The target is a DUF1934 domain-containing protein from Streptococcus: MQIKIYNTIQMEEQTELIEEIHDCQWTNKGDYDYLIHQNSQNEKVVIKLNHKELVMTRFSNPKSIMRFLKGNLDFAAIPTSMGVQRLVTRTKTFQLDRDSQQLHLIYDLLTDPEADRPLASYDMRIAWGD

The starting binder is a nanobody, numbered sequentially along its chain: QVQLVESGGGLVQAGGSLRLSCAASGRISSTDIIGWFRQAPGKERESVAAIIEALGRIHYADSVKGRFTISRDNSKNTVYLQMNSLKPEDTAVYYCAAVSLLRSPHTGQSYYWGQGTQVTVSS

Co-folded model of the target and the binder:
């Protein structure tokens, strides 16, 4: 089966669309779905989701973690050559349709919880299945 | 597509100074990480200095703190490395590199690399 991820990124005066299609393993455990794939750099990516939250873990060294809480703030930890950069996620839309196996996630990345102006804004759509 | 071109390398006496420049041929966002790496013969490439302008964050390797200064001139789309009090241990090929901090959370980081410029510090 496949996972399809479409992410439209707005930052400054620029818009970027990223489209990725990967082979995917899908497991349901309790209230959570786990979507497991490898990215183009052969890193394992695990997406854990339900109706309230999504946690994306990219198994780089060290790991990259992004957490999204419906209608709320959460955090991202992104490893870089300058060390792990901690940012805040602000989730504006979180719509899971399990019948159609689609998630629509609209979010901002912020420097801190009180920032008004986002570093970037995202419209991400995830679909999995055949 | 972004191309990075380094200049300003050369041969210098210990205690001397050099200024490296990294000119970008494409758009570099203020949210990108841009900076300098170096690789000495027989050693692994190491981070030297980096800047994220939009966050006001600058990082230096311990071995260069107080001697090297990174800066960015957005009007020229250029990043500089001012290297003072140079030592023979600073001899390396210096690379400019950039990576987007803010791309999709599931993608890996892909650095854009320059061709490198040789810095040789003689005793």

The site consists mostly of the target's strands and a few loops. The binder's CDR3 lies across target residues including Met11, Ile18, Met56 and Leu119, and makes polar contacts with the target's Glu16, Glu20, Asn39, Gln41 and Tyr122. CDR1 reaches the target's Glu12, while parts of CDR1, CDR2 and the framework surround the target's Thr80, Ser81 and Met82. All structures and effects described here come from computation, not experiment.

The first mutant combines A50S, I52K and L102H. If tested, it should come out far behind the starting design. Originally, the binder's Ala50 and Ile52 rest against the target's Met82, and its Leu102 sits among the target's Met11, Leu119 and Ala120. The mutant cannot be placed reliably, so its contacts are unknown. Each edit brings polarity to a hydrophobic contact, a plausible cost, but none can be singled out.

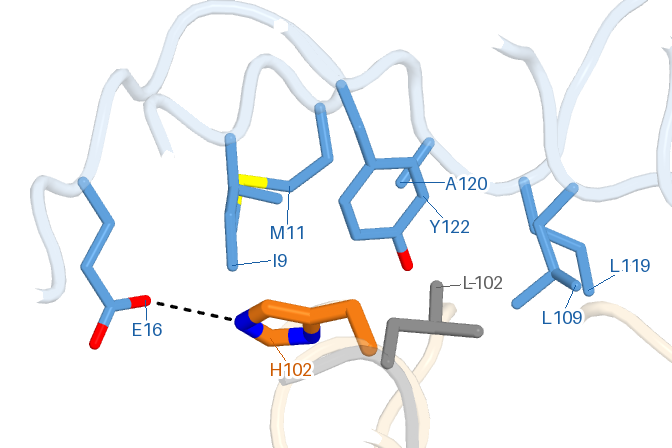
L102H near the target's Met11, Leu119 and Tyr122, with the old side chain gray, the new one orange and target residues blue. Throughout, dashed lines are the polar contacts of just the one model drawn; the text follows the consensus of the predictions, so the two can differ.

The I33E variant is thought to leave the binder better able to bind the target. In CDR1, Ile33 makes nonpolar contact with the target's Thr80 and Met82. Glutamate instead hydrogen-bonds to both the backbone and side chain of the target's Ser81. Exposed loop NH and hydroxyl groups are good partners for a carboxylate, which probably explains the gain. I33E is carried forward.

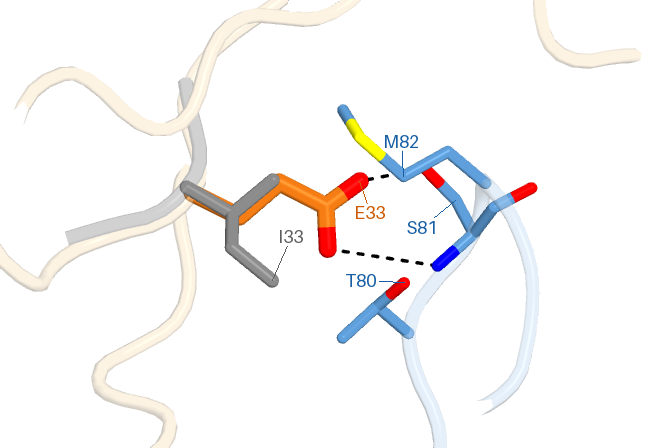
I33E beside the target's Thr80, Ser81 and Met82.

The predicted outcome of I51L with S104Y is a loss of binding. Binder position 51 only grazes the target's Met82 with either side chain. The binder's Ser104 brushes the target's Ile18, while tyrosine finds no stable partner. Nearby, CDR3 gains a hydrogen bond to the target's Glu20 but loses those to Asn39, Arg58 and Pro79, suggesting that the ring disturbs the loop.

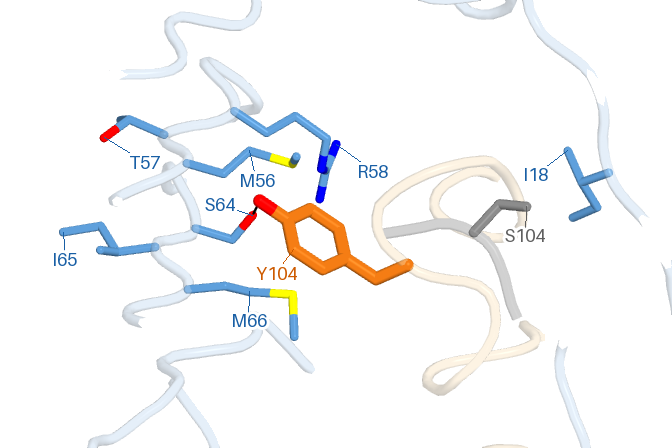
S104Y among the target's Ile18, Met56, Arg58 and Met66.

Versus the best design so far, I52R is predicted to bind far worse. The binder's Ile52 lies against the target's Thr80 and Met82. Arginine keeps the Met82 contact and adds a hydrogen bond to the target's Gln85, but leaves Thr80, and the binder's Glu33 fits less closely against the target's Ser81. A long, charged side chain seems ill suited here, as lysine in the first mutant also hints.

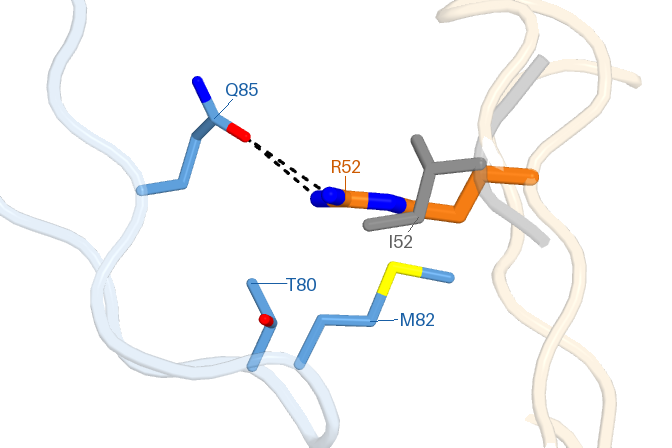
I52R with the target's Thr80, Met82 and Gln85.

If E33P, V99S and S110G are tested together, they should come out behind the best design so far. Proline cannot reproduce the hydrogen bonds from the binder's Glu33 to the target's Ser81, and glycine removes the one from the binder's Ser110 to the target's Gln41. Binder position 99 has no lasting contact either way. Given the effect of I33E alone, losing the glutamate is a likely contributor.

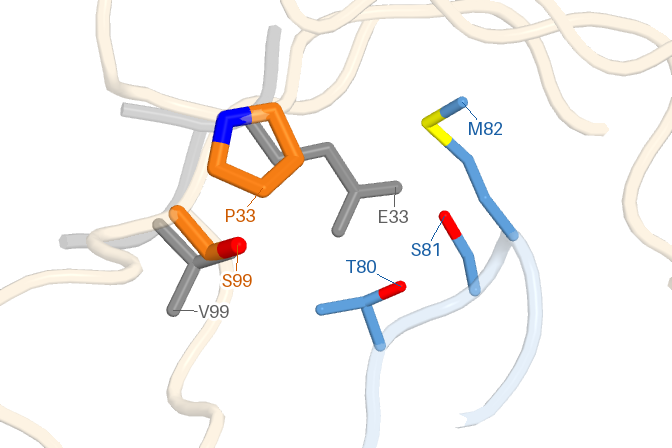
E33P and V99S near the target's Thr80, Ser81 and Met82.

The S104F variant is thought to leave the binder less able to bind. Phenylalanine trades serine's faint contact with the target's Ile18 for an equally faint one with Arg58, and the binder's His106 loses its backbone hydrogen bond to the target's Asn39. That bond also disappears in the Tyr104 mutant, so this part of CDR3 probably needs a small residue to sit properly.

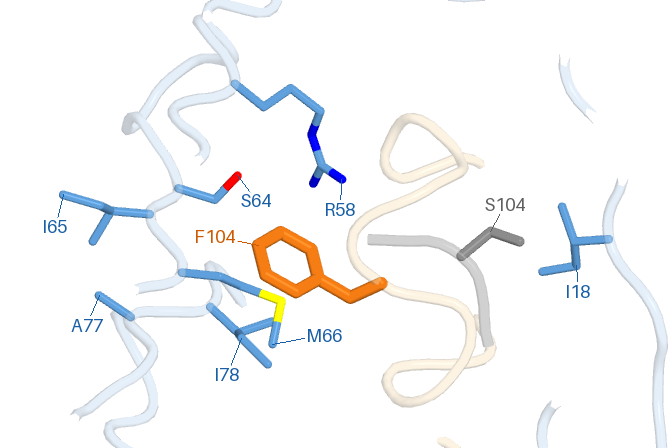
S104F near the target's Ile18, Arg58, Met66 and Ile78.

The expected outcome of S30T, T31S and L55I is no real change in binding. The binder's Thr30 keeps a hydroxyl and the same hydrogen bonds to the target's Glu12. Its Ser31, a methyl group short of threonine, slackens against the target's Met11 and Leu119, while its Ile55 adds the target's Thr111 to existing contacts with Gln85 and Leu119. Small losses and gains may cancel, and these edits are not kept.

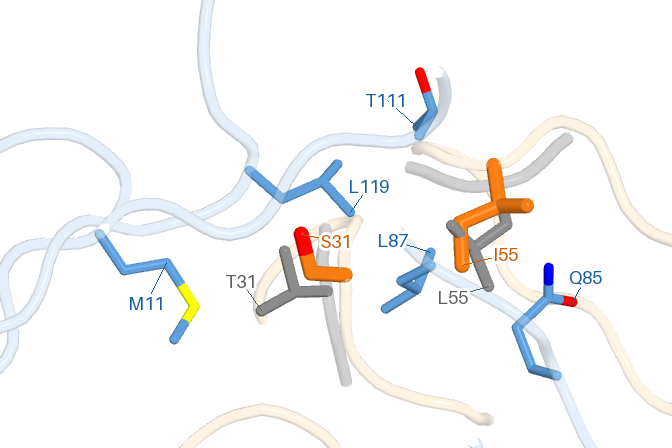
L55I and T31S with the target's Met11, Gln85, Thr111 and Leu119.

Versus the best design so far, the mutant with I51V, R57I and H106Y is predicted to bind about equally well. Binder position 51 remains peripheral. The binder's Ile57 replaces arginine's hydrogen bond to the target's Gln85 with nonpolar contact. Its Tyr106, like histidine, lies against the target's Ile5 and Met56 and keeps the backbone bond to Asn39, but exchanges Glu20 for Met124. Either ring appears to fit, and nothing is carried forward.

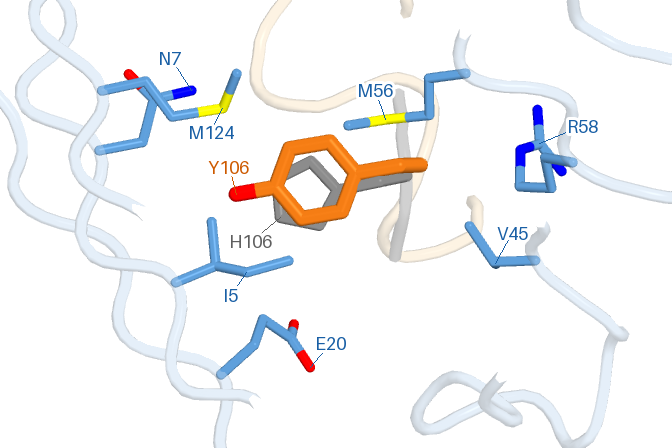
H106Y among the target's Ile5, Glu20, Met56 and Met124.

If A54G with S110Y is tested, it should fall behind the best design so far. Binder position 54 hardly reaches the target's Leu119 before or after, and the binder's Tyr110 loses serine's hydrogen bond to the target's Gln41. Farther away, the binder's Ser30 loses its side-chain bond to the target's Glu12, and CDR2 loosens against the target's Met82 and Gln85. Glycine may make CDR2 more flexible, but the edits cannot be separated.

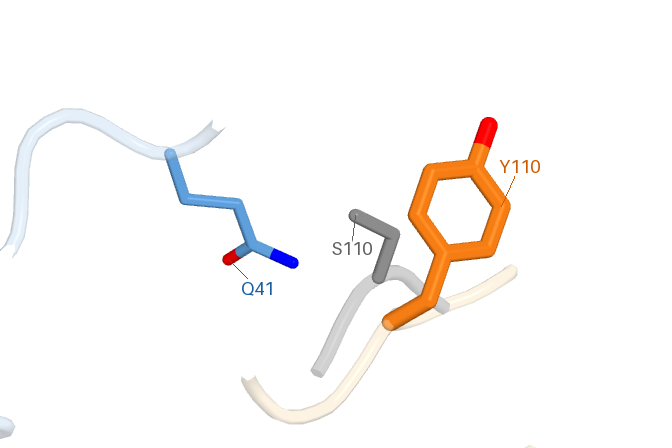
S110Y beside the target's Gln41.

The variant with L102I, S110K and Y111R is thought to leave the binder better able to bind. The binder's Ile102 keeps leucine's contacts with the target's Leu109 and Leu119 and its backbone bond to Tyr122, and also reaches Met11. The binder's Lys110 gives up the hydrogen bond to the target's Gln41, which therefore seems dispensable, and its Arg111, like tyrosine, only skims the target's Ser81. Fuller hydrophobic contact may help, as may positive charge near an acidic target, though neither is isolated. All three edits are carried forward.

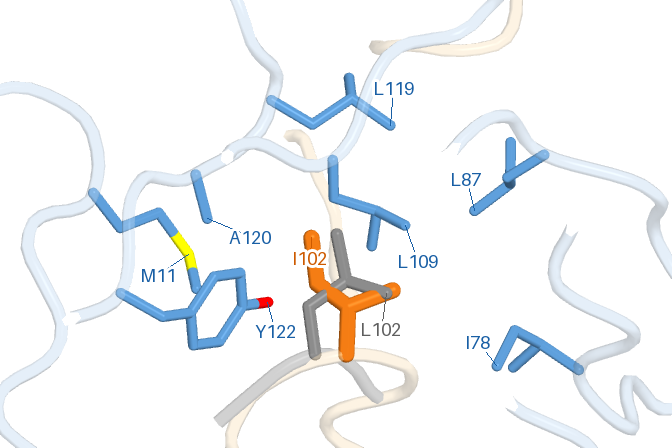
L102I among the target's Met11, Leu109, Leu119 and Tyr122.

The computed outcome of S30Y with T31F is a loss of binding. The binder's Tyr30 keeps the backbone bond to the target's Glu12 but replaces serine's side-chain hydrogen bond with simple contact. Its Phe31 meets the target's Met11 and Leu119 just as threonine does. The added bulk thus finds no new partners and appears to cost a polar interaction.

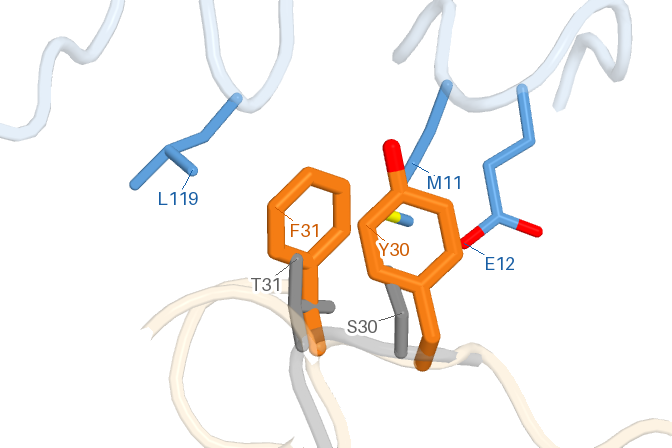
T31F and S30Y with the target's Met11, Glu12 and Leu119.

Versus the best design so far, the mutant with S29L, I102L and R103I is expected to bind about as well. The binder's Leu29 settles against the target's Met11, Glu12 and Gln14, closer than serine does. Restoring the binder's Leu102 gives up the target's Met11 and Leu109. The binder's Ile103 loses arginine's salt bridge to the target's Glu16 but stays against Glu16 and Ile18 and adds Met11. New nonpolar contacts may offset the losses, and the edits are not kept.

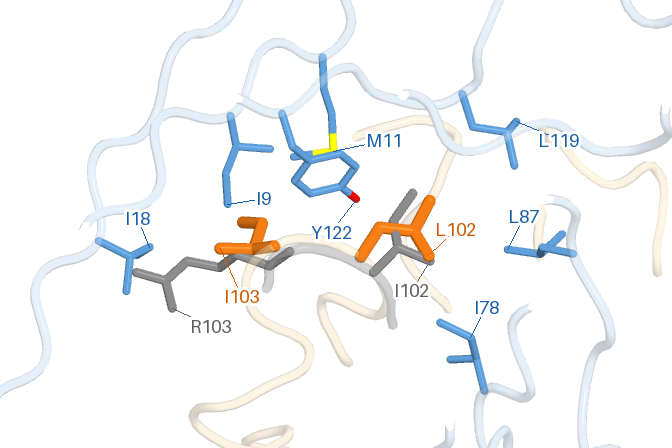
I102L and R103I near the target's Met11, Ile18, Leu119 and Tyr122.

If T31P, T107V and Q109K are tested together, they should come out far behind the best design so far. The binder's Pro31 withdraws from the target's Met11 and Leu119, its Val107 loses the target's Ile18, and its Lys109 lacks glutamine's hydrogen bond to the backbone of the target's Pro79. The binder's Pro105 also lifts off the target's Met56 and Met124. With both loops loosened, the cause may well be shared.

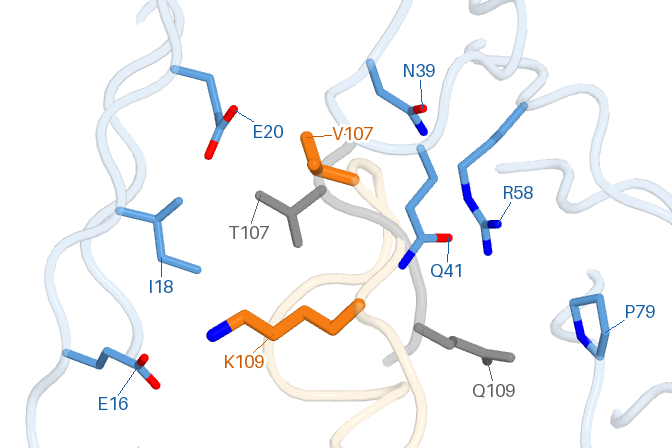
T107V and Q109K near the target's Ile18, Glu20, Gln41 and Pro79.

The variant with S30M and I102G is thought to leave the binder less able to bind. Both positions keep their backbone bonds, to the target's Glu12 and Tyr122 respectively. However, the binder's Met30 has no hydroxyl to offer Glu12, and its Gly102 has no side chain to fill the space between the target's Met11, Leu109 and Leu119. Backbone bonds alone seem unable to make up for these losses.

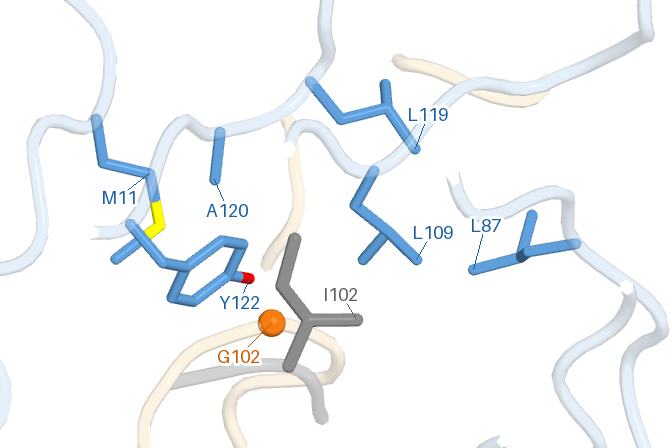
I102G among the target's Met11, Leu109, Leu119 and Tyr122.

The predicted outcome of H59L with S100N is a gain in binding. The binder's Leu59 takes over histidine's contact with the target's Met82, a good chemical match for methionine. The binder's Asn100 reaches the target's Met11, where serine has no steady partner. The framework's Ser47 now hydrogen-bonds to the target's Ser81, although the binder's Ile52 and Arg57 slip away from the target's Met82. Either edit could be responsible, and both are carried forward.

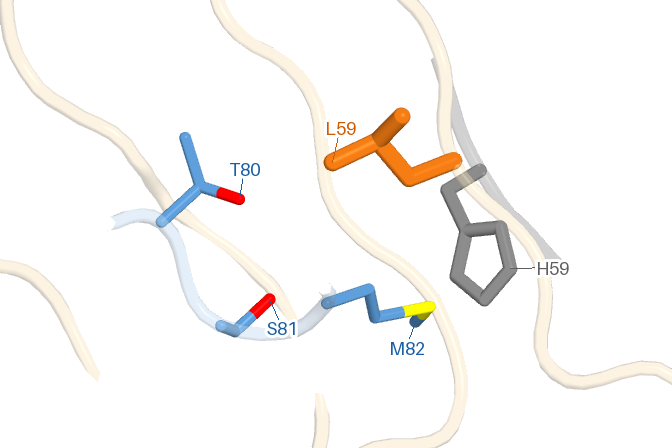
H59L beside the target's Thr80, Ser81 and Met82.

Versus the best design so far, the mutant with T31R, R57K and G108T is predicted to bind far worse. The binder's Arg31 gains a salt bridge to the target's Glu12 and a hydrogen bond to the Leu119 backbone, but abandons threonine's nonpolar contacts with Met11 and Leu119. The binder's Lys57 loses arginine's hydrogen bond to the target's Gln85. Its Thr108 bonds to the target's Glu20 in place of glycine's backbone bond to Gln41, and neighboring CDR3 residues lose bonds to the target's Asn39, Gln41 and Pro79. The loop may need glycine's conformational freedom, though no mutant tests this alone.

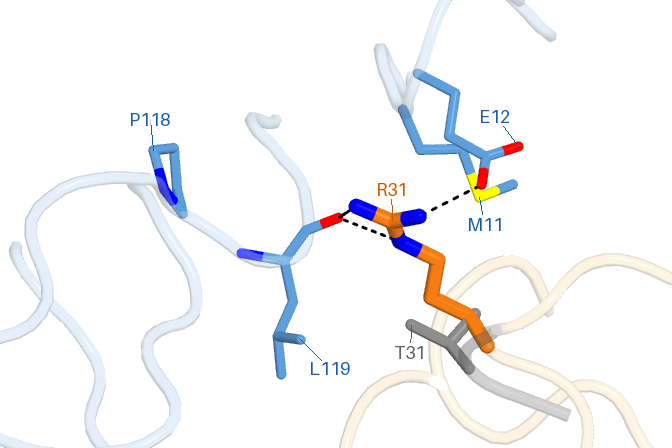
T31R near the target's Met11, Glu12 and Leu119.

The overall best design carries I33E, H59L, S100N, L102I, S110K and Y111R, and is predicted to bind far better than the starting nanobody: QVQLVESGGGLVQAGGSLRLSCAASGRISSTDEIGWFRQAPGKERESVAAIIEALGRILYADSVKGRFTISRDNSKNTVYLQMNSLKPEDTAVYYCAAVNLIRSPHTGQKRYWGQGTQVTVSS

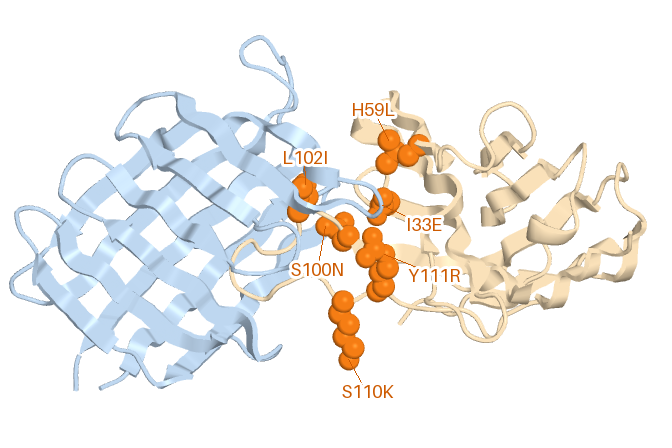
The final complex, with the target pale blue, the binder pale orange and side chains that differ from the start as orange spheres.

For this target, the predictions favor hydrophobic coverage of the strands together with well-placed hydrogen bonds to the loops. The clearest preference is for glutamate at binder position 33, facing the target's Ser81. Around the target's Met82, the binder does well with isoleucine at 52 and leucine at 59.

Mostly on the evidence of combined edits, the predictions also favor a branched hydrophobic residue at binder position 102, against the target's Met11, Leu109 and Leu119, and a small hydroxyl-bearing residue at 30 for the target's Glu12. Threonine or serine suits binder position 31, and histidine or tyrosine suits 106, over the target's Ile5 and Met56. The binder's Ser104, Pro105, Thr107, Gly108 and Gln109 are best preserved, since this stretch ties CDR3 to the target's Asn39, Gln41, Arg58 and Pro79.

The predictions argue against long positive side chains at binder position 52, aromatic rings at 104 and glycine at 102. They also warn against accepting a new salt bridge or hydrogen bond at the expense of existing nonpolar contacts and the backbone bonds of CDR3.